The target is a putative NUDIX family NTP pyrophosphohydrolase from Beutenbergiaceae.

Target sequence: MATVRSAALAVVRLREAGPEVLLGHMGGPLWTRRERSWSIPKGLYGDDEDPASAARRELAEETGYVWPQDRVLTDLGDFRVTSGKVARVYLGVERDPVPWAEADFVSNTFELEWPPRSGRVQSYPEIDRVEFCRFDRARDVLVAGQVPVVDAIEAALRG

Starting binder, a nanobody numbered sequentially along the chain shown: QVQLVETGGGSVQAGDSLTLSCAASERIGLFYAMGWYRQVPGKEREPVAALFDEGDPKNYADSVEGRFTISRDNAKNTMYLRMSSLKPEDTAVYYCAALIRTRRGTLYYYWGQGTQVTVSS

Predicted structure:
């Protein structure tokens, strides 16, 4: 039984009041009124793609944030986000001002028939809004399987 | 060509428990979402419980919260609905459903054929 693998890039900006991590709110009607509906930008990658390359690609596709090849990424390792699913997470640290702003935000889209059984296929963004979140807020709003990533980010920043 | 097969339906008395199973022909770890819907003749199919990718949040219809539990076993490619404290108003055909992402990025619904649950007074 093969494990499902995704790669993620956690962008952290260093602020005087404390670090903040870039999260995206998952798009589409299944997530509109749900708690824990925020995610670190991530997506599946195939055996042919390096996980760090996948993490950069997914960040760009889902937010428009291009992480330069010459900027360092810290490998935080694998996180078992649910049974049978593993996310490889990379940490990218930016000093303020960040070279990307919410006005630059753009997300790729997906199609979904909504309501179910209606025959109406609609297009939705993968991520419909973004926020740099303080870590306490991130722990409150992230999908539950990603909450441990915040602890790892925090540890890496101390080290 | 994803197939979903429900089992475990039947006739029970009010207060009984029943567990439905939904076996999938593909790895359920790849599914965007899975869930249970139910339908009473003459009414629209209504959501009962859902699992999202990454395991949370689980959602339940108000009418079943506290009584029904949705779960999955990825190794067996099976989703479950454990129904406790069953009531006559839970009588319905129960459908397993999955949302699966295609190569073009579209999420498509796949539906099982349904299993009848009948709860007598």
């Amino acid at each position: 039984m093969a494990t499902v693998r995704s790669a993620a890039l956690a962008v952290v900006r260093l602020r005087e009041a404390g670090p903040e991590v870039l999260l995206g709110h998952m798009g589409g009607p299944l997530w509109t009124r749900r708690e824990r509906s925020w995610s670190i930008p991530k997506g599946l990658y195939g055996d042919d793609e390096d996980p760090a390359s996948a993490a950069r690609r997914e960040l760009a596709e889902e937010t428009g944030y291009v992480w330069p090849q010459d900027r360092v990424l810290t490998d935080l390792g694998d996180f078992r986000v649910t049974s049978g699913k593993v996310a490889r997470v990379y940490l990218g640290v930016e000093r303020d001002p960040v070279p990307w702003a919410e006005a630059d935000f753009v997300s790729n889209t997906f199609e979904l028939e909504w309501p179910p059984r209606s025959g109406r296929v609609q297009s939705y963004p993968e991520i419909d809004r973004v926020e740099f979140c303080r870590f306490d807020r991130a722990r409150d709003v992230l999908v539950a399987g990603q909450v441990p990533v915040v602890d790892a980010i925090e540890a890496a920043l101390r080290g | 060509q994803v197939q979903l097969v429900e089992t475990g339906g039947g006739s029970v008395q009010a207060g009984d428990s029943l567990t439905l199973s939904c076996a999938a022909s593909e790895r359920i770890g790849l599914f965007y979402a899975m869930g249970w819907y139910r339908q009473v003749p003459g009414k629209e199919r209504e959501p009962v419980a859902a699992l999202f990718d990454e395991g949370d949040p689980k959602n339940y219809a108000d009418s079943v919260e506290g009584r029904f539990t949705i779960s999955r076993d990825n190794a067996k490619n099976t989703m479950y609905l454990r129904m406790s404290s069953l009531k006559p108003e839970d009588t319905a055909v129960y459908y397993c459903a999955a949302l699966i992402r295609t190569r073009r990025g579209t999420l498509y619904y796949y539906w099982g054929q349904g299993t009848q649950v009948t709860v007598s007074s």

No binding was measured here: the structures and the outcomes alike are a model's predictions.

Leu99 sits in CDR3 of the binder, where its side chain rests against Leu112 on a strand of the target. What happens if L99S replaces it with a small, polar residue?

The mutant falls far behind in the prediction, so the starting design remains the best design so far. The model no longer settles on a reliable way of docking the binder, so there are no new contacts to read. A likely reason is that serine is too small and too polar to replace leucine against a greasy neighbor.

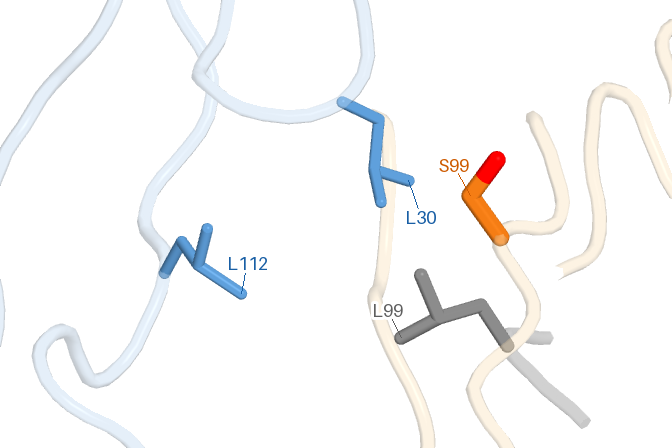
L99S in close-up, with the old side chain in gray, the new one in orange, and the target's Leu30 and Leu112 in blue. Only one of the repeated predictions is pictured each time, with dashes for its possible hydrogen bonds; only those that persist from model to model count as bonds in the text.

Now take F52V + R101K. Phe52, in CDR2, lies against the target's Leu30, Trp31 and Arg34, while Arg101, in CDR3, forms a salt bridge with the target's Glu126. Does a smaller hydrophobic residue at one site, with a different positive charge at the other, change the ranking?

In silico, the mutant is about level with the best design so far, which is kept. Val52 still reaches the same target residues, and Lys101 keeps the salt bridge. Binder residues Tyr37 and Trp111 also come to touch the target's Pro116. Probably little changes because each mutation preserves the character of the side chain, greasy at 52 and positive at 101.

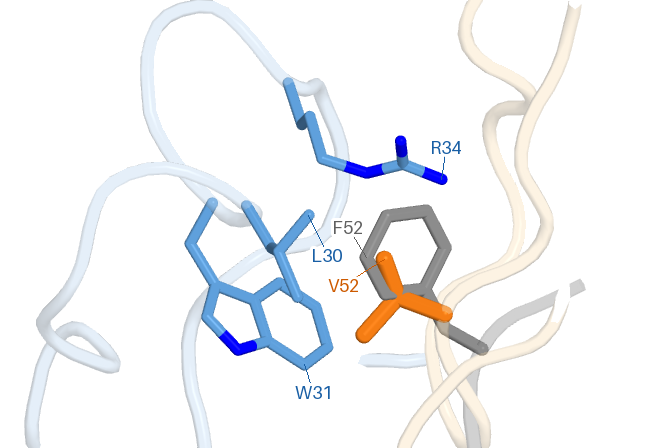
F52V in close-up, with the target's Leu30, Trp31 and Arg34.

Glu54, also in CDR2, has a salt bridge with the target's Lys42, a hydrogen bond to Gln146 and contact with Val81. How does the design fare when E54T removes the charge?

It is computed to be neither favorable nor unfavorable, and the best design so far stands. Thr54 gives up all of those contacts and touches the target's Val143 instead, while the binder's Tyr37 gains Pro116. The contacts alone don't explain why so visible a loss costs so little.

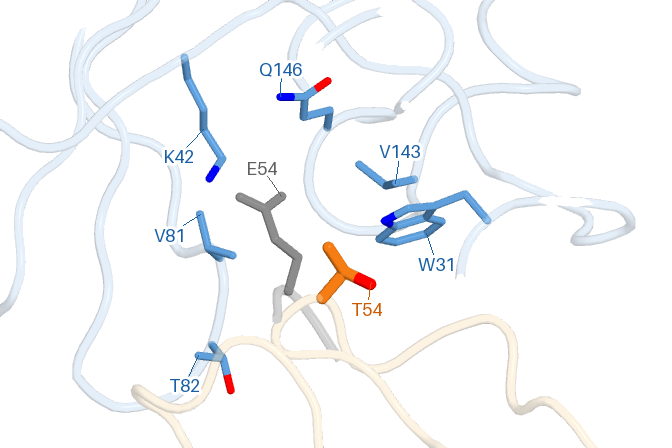
E54T in close-up, with the target's Trp31, Lys42, Val81, Thr82, Val143 and Gln146.

Tyr109, in CDR3, touches the target's Leu112, Glu113 and Pro116, and its side chain hydrogen-bonds to the backbone of Glu113. What does the larger aromatic ring system of Y109W do?

This mutant outperforms its parent in silico and becomes the best design so far. Trp109 keeps all of those contacts, including the hydrogen bond, and adds the target's Trp114. Tyr37 and Trp111 of the binder now reach Pro116 as well. The gain plausibly comes from the broader aromatic surface, which suits a patch containing leucine, proline and tryptophan.

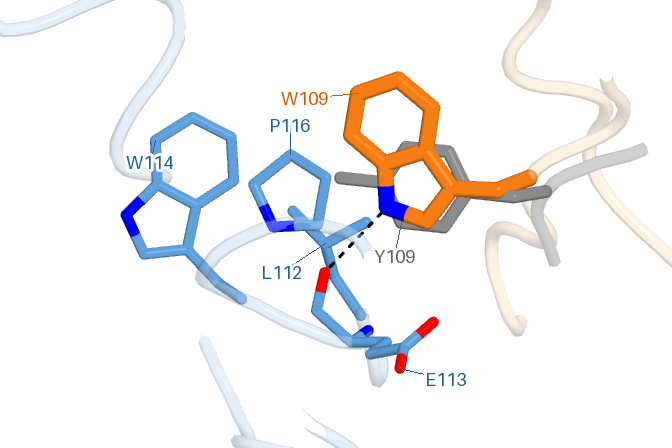
Y109W in close-up, with the target's Leu112, Glu113, Trp114 and Pro116.

Consider G29A + P57Y + R104K, spread over CDR1, CDR2 and CDR3. Gly29 only grazes the target's Thr82 and Lys85, and neither Pro57 nor Arg104 has a lasting contact. Can new side chains at such quiet positions matter?

The prediction puts the mutant about even with the best design so far, so nothing is carried forward. Ala29 grazes Val4 and Lys85, while Tyr57 and Lys104 still find no steady partner. Nearby, Glu54 swaps Val81 and its hydrogen bond to Gln146 for Met26 and Trp31, and Asn74 hydrogen-bonds to the backbone of Ser83. The even result fits mutated residues that hardly engage the target.

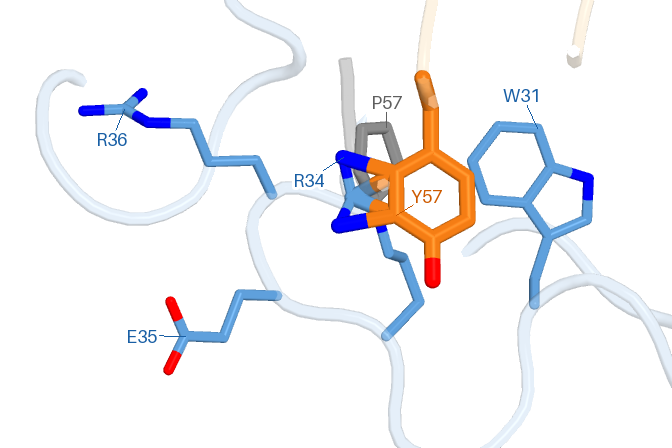
P57Y in close-up, with the target's Trp31, Arg34, Glu35 and Arg36.

What if Arg104 is left alone and only G29A + P57Y is made, at the same lightly used positions?

Again the mutant is computed to be roughly equal, and the best design so far is unchanged. This time, though, Tyr57 does engage: it lies against the target's Trp31, Arg34 and Arg36, and its side chain hydrogen-bonds to the backbone of Arg36. Ala29 stays marginal, near Val4 and Gly84. Why the tyrosine's new contacts bring no predicted gain is not evident from the structure.

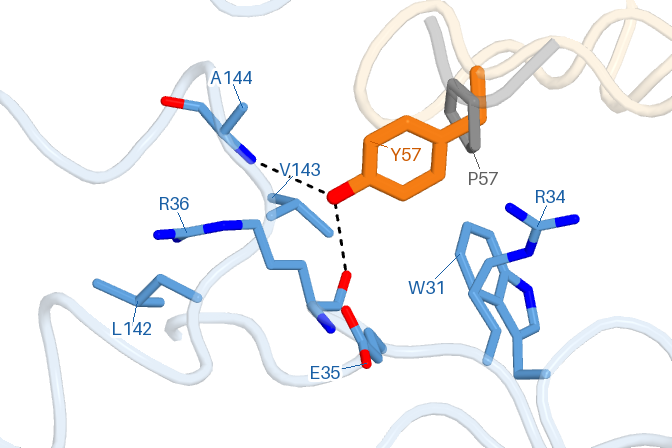
P57Y in close-up, the old binder laid onto the new pose, with the target's Trp31, Arg34, Glu35, Arg36, Leu142, Val143 and Ala144.

The next mutant is F52L + P57Y + G105S. Phe52 touches the target's Leu30, Trp31 and Arg34; Pro57 has no steady contact; and Gly105, in CDR3, lies only loosely by Phe110 and Glu111. How does this combination rank?

It comes out ahead in the prediction and is now the best design so far. Leu52 keeps Leu30 and Trp31 but drops Arg34. Tyr57 meets Trp31, Arg34, Arg36 and Val143, with side-chain hydrogen bonds to the backbones of Arg36 and Ala144, and Ser105 pairs backbone to backbone with Glu111. The added polar and aromatic contacts may help, but the mutations came together and none can claim the credit.

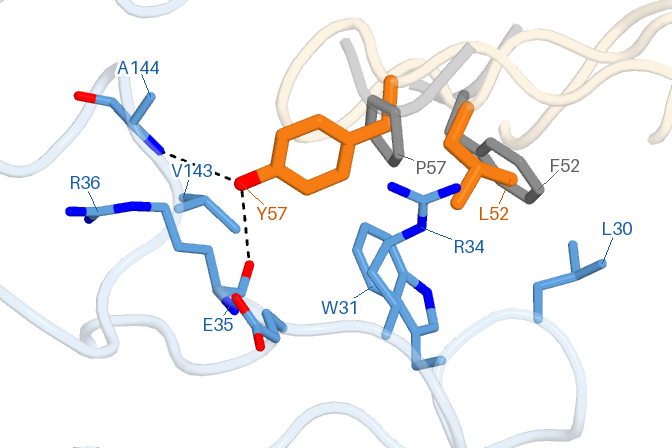
P57Y and F52L in close-up, the old binder laid onto the new pose, with the target's Leu30, Trp31, Arg34, Glu35, Arg36, Val143 and Ala144.

G29A returns, now paired with D53I in CDR2. Gly29 lies loosely by the target's Val4 and Lys85, and Asp53 forms a salt bridge with Lys85. Is giving up that charge pair for a greasy side chain worthwhile?

The pair is computed to be favorable, and this mutant becomes the best design so far. Ala29 now rests on Gly84, and the backbones of Ile53 and Glu54 both hydrogen-bond to Thr82. The side chains of Arg72 and Asn74, in the framework, hydrogen-bond to Ser83. Glu54 loses Val143 and Gln146, and Tyr57 loses Val143. Closer engagement of the Thr82 to Gly84 stretch may outweigh the lost salt bridge, though the two mutations' shares cannot be separated.

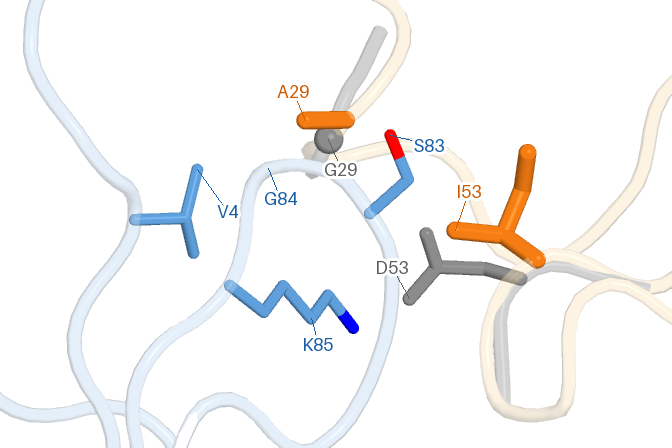
G29A and D53I in close-up, with the target's Val4, Ser83, Gly84 and Lys85.

Leu107, in CDR3, lies against the target's Phe110 and Leu112, and its backbone pairs with that of Glu111. Would L107H, which adds a polar ring, suit this strand?

The mutant underperforms by a wide margin in silico, and the best design so far holds. Yet His107 keeps the old contacts, extends the backbone pairing to Glu113 and adds a side-chain hydrogen bond to the backbone of Glu111. Trp109 loses Trp114. The contacts don't account for so large a drop; one inference is that a polar ring pays a price beside phenylalanine and leucine.

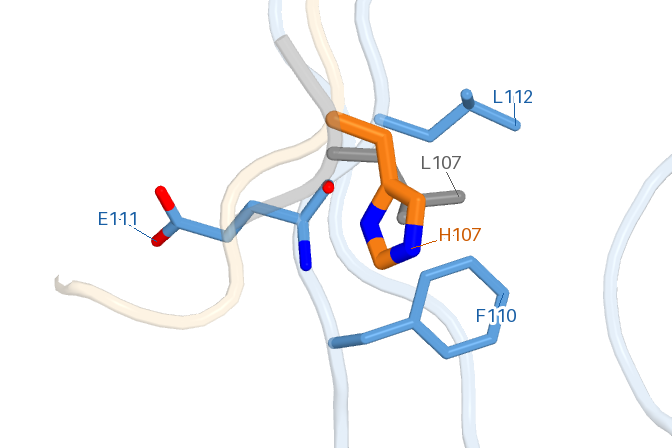
L107H in close-up, with the target's Phe110, Glu111 and Leu112.

In R27S + D56I, Arg27 of CDR1 starts with a side-chain hydrogen bond to the backbone of the target's Ala2, while Asp56 of CDR2 sits loosely near Thr82 and Ser83. What do a shorter side chain and a greasy one do here?

Together they come out behind in the prediction, so neither is kept. Ser27 merely skims Met1 and Ala2, without the hydrogen bond, and Ile56 settles on Thr82. The backbone hydrogen bonds from Ile53 and Glu54 to Thr82 disappear. Serine's short reach is a plausible part of the problem, but the effects of the two mutations are not separated.

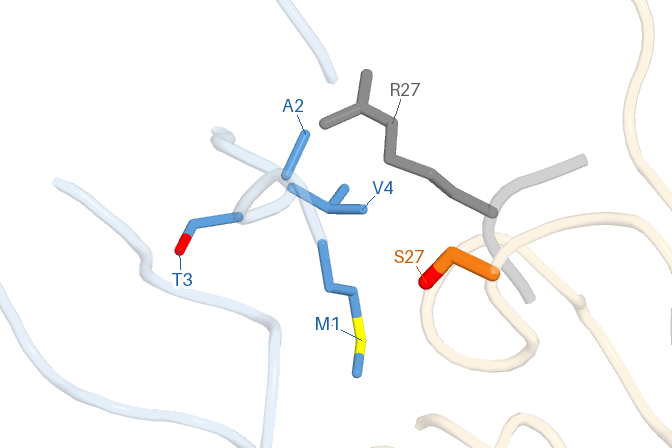
R27S in close-up, with the target's Met1, Ala2, Thr3 and Val4.

Y32V + Y57E changes two tyrosines. Tyr32, in CDR1, touches the target's Leu30 and hydrogen-bonds to Trp31; Tyr57 lies against Trp31, Arg34 and Arg36 and hydrogen-bonds to the backbone of Arg36. Could an acidic residue beside those arginines make up for the lost rings?

The double mutant is computed to be strongly unfavorable, and the best design so far survives. Glu57 does form a salt bridge with Arg34, but Val32 has only a loose brush with Leu30. Elsewhere, Glu54 loses its backbone hydrogen bond to Thr82, and Trp109 loses Glu113. It seems that one matched charge does not repay the loss of both aromatic side chains.

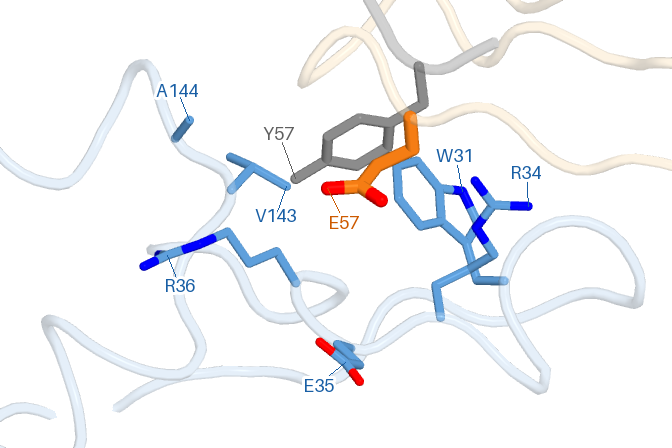
Y57E in close-up, with the target's Trp31, Arg34, Glu35, Arg36, Val143 and Ala144.

What about Y57A + L107Y? One mutation strips Tyr57 of the ring that meets Trp31, Arg34 and Arg36; the other puts a ring where Leu107 lies against Phe110 and Leu112.

In silico this mutant trails far behind, and the best design so far does not change. Ala57 is left with only a passing approach to Arg34. Tyr107 holds on to Phe110, Leu112 and the backbone pairing, but Arg101 loses its salt bridge with Glu126, and Trp109 loses Trp114. Alanine's small size probably contributes, though the share of each mutation is unknown.

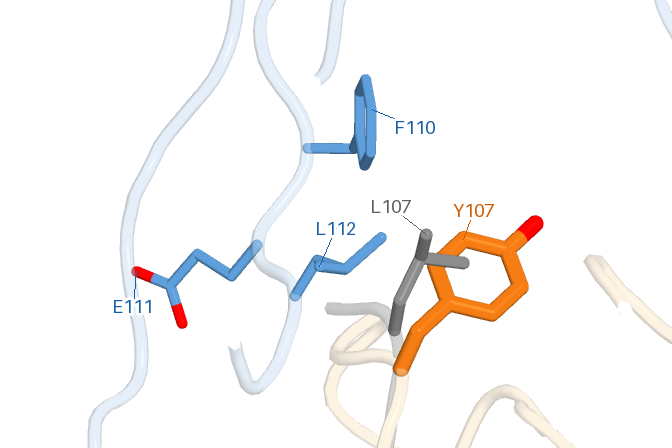
L107Y in close-up, with the target's Phe110, Glu111 and Leu112.

A29P + A33V + D56P brings prolines into CDR1 and CDR2. Ala29 rests on the target's Gly84, Ala33 lies loosely by Leu30, and Asp56 is only marginally near Thr82 and Ser83. How does the binder take them?

The prediction places it far below the best design so far, which is retained. Pro29 touches Val4, Gly84 and Lys85, with a backbone hydrogen bond to Lys85, and Val33 reaches Leu30, but Pro56 has no steady contact. Ile53 loses its backbone hydrogen bond to Thr82, and Tyr37 loses Pro116. Proline stiffens a backbone, which may disturb these loops, but the three mutations cannot be told apart.

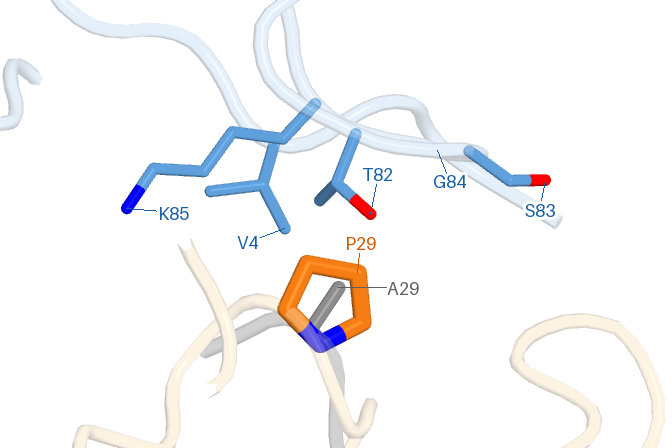
A29P in close-up, with the target's Val4, Thr82, Ser83, Gly84 and Lys85.

Y32M + Y57T + S105H revisits both tyrosines, with their contacts to Leu30 and Trp31 and to Trp31, Arg34 and Arg36, and also changes Ser105, whose backbone pairs with Glu111. Can a flexible greasy chain and a small polar one stand in for the rings?

The mutant underperforms heavily in silico and is set aside. Met32 finds no steady partner, and Thr57 makes only slight contact with Arg34. His105 keeps the backbone pairing, while Thr106 loses Glu111. Loss of aromatic surface is the likeliest common thread, although the mutations were made together.

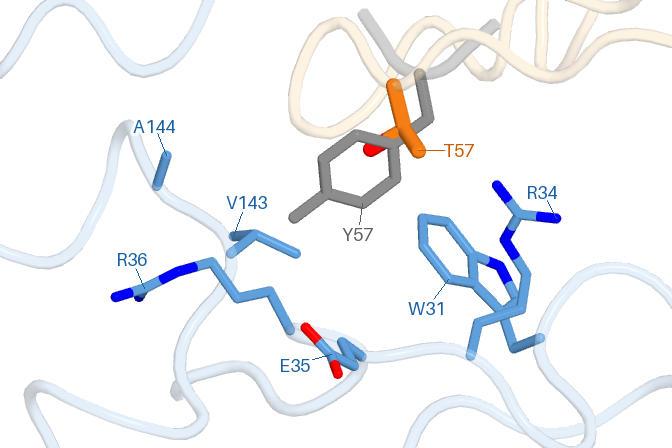
Y57T in close-up, with the target's Trp31, Arg34, Glu35, Arg36, Val143 and Ala144.

L52F restores the starting residue at a position where Leu52 now touches the target's Leu30 and Trp31. Is the larger ring better in this changed setting?

It comes out behind in the prediction, so leucine stays. Phe52 touches Leu30 and Arg34 but no longer Trp31, and Glu54 loses its backbone hydrogen bond to Thr82. The bulkier ring perhaps fits less well among the present neighbors.

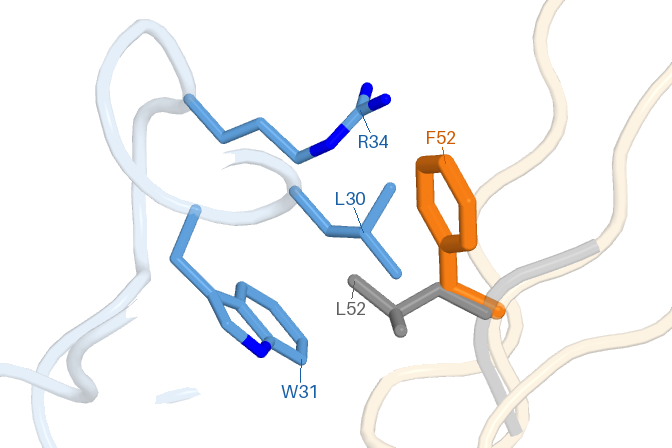
L52F in close-up, with the target's Leu30, Trp31 and Arg34.

Finally, L30A + I53L + L99F reshuffles greasy residues. The binder's Leu30 touches the target's Val4, Ile53 hydrogen-bonds through its backbone to Thr82, and Leu99 lies against Leu112. Does size or shape matter when all stay nonpolar?

The mutant is computed to be far less favorable, and none of it is kept. Ala30 still meets Val4, and Phe99 gains the target's Leu30 and Trp114 beside Leu112. Leu53, however, only skirts Thr82, and the backbone hydrogen bonds from 53 and 54 vanish. Altered size and shape could upset the fit, but no single mutation can be blamed.

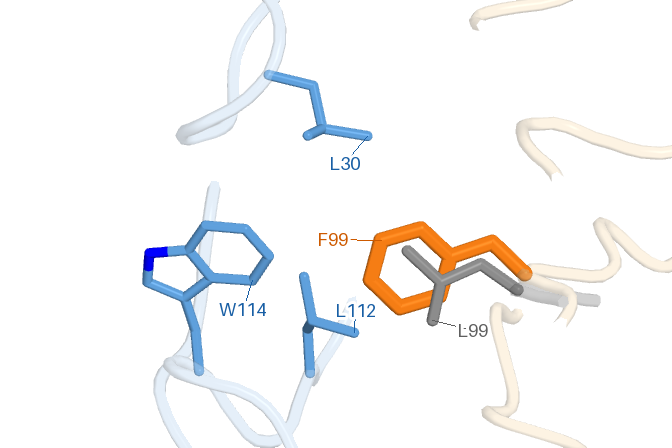
L99F in close-up, with the target's Leu30, Leu112 and Trp114.

The overall best is therefore the mutant that added G29A + D53I to Y109W and F52L + P57Y + G105S. It is predicted to be far better than the start, with a confidently modelled interface.

Final sequence: QVQLVETGGGSVQAGDSLTLSCAASERIALFYAMGWYRQVPGKEREPVAALLIEGDYKNYADSVEGRFTISRDNAKNTMYLRMSSLKPEDTAVYYCAALIRTRRSTLYWYWGQGTQVTVSS

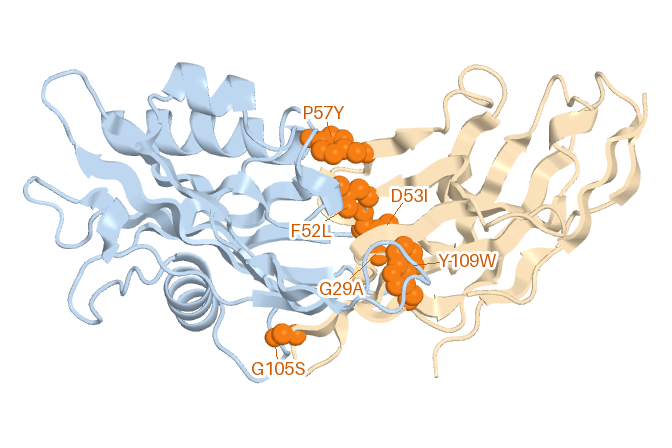
The whole final complex, with the target in pale blue, the binder in pale orange, and the side chains that differ from the start as orange spheres.

What does this target want from a binder? Along its strand from Phe110 to Glu113, the predictions favor leucine at 107 and 99 and tryptophan at 109. Serine at 99 and histidine at 107 are each strongly disfavored on their own; tyrosine at 107 and phenylalanine at 99 failed only in company. Near Trp31, Arg34 and Arg36, they favor tyrosine at 57, and probably at 32: every mutant lacking Tyr57 after it was adopted fell far behind, though always alongside other mutations. At 52, a modest greasy side chain is favored, with leucine ahead of phenylalanine in the final setting.

Around Thr82 to Gly84, alanine at 29 with isoleucine at 53 is favored as a pair, and prolines in these loops look risky. Arginine at 27 seems worth keeping for Ala2, though its loss was tested only beside D56I. A positive charge at 101 suits Glu126, and lysine appears to serve as well as arginine. Charge at 54 looked dispensable in the starting design, but this was not retested later. Above all, the predictions advise against trading well-placed greasy or aromatic surface for a polar or charged group, even one that finds a partner.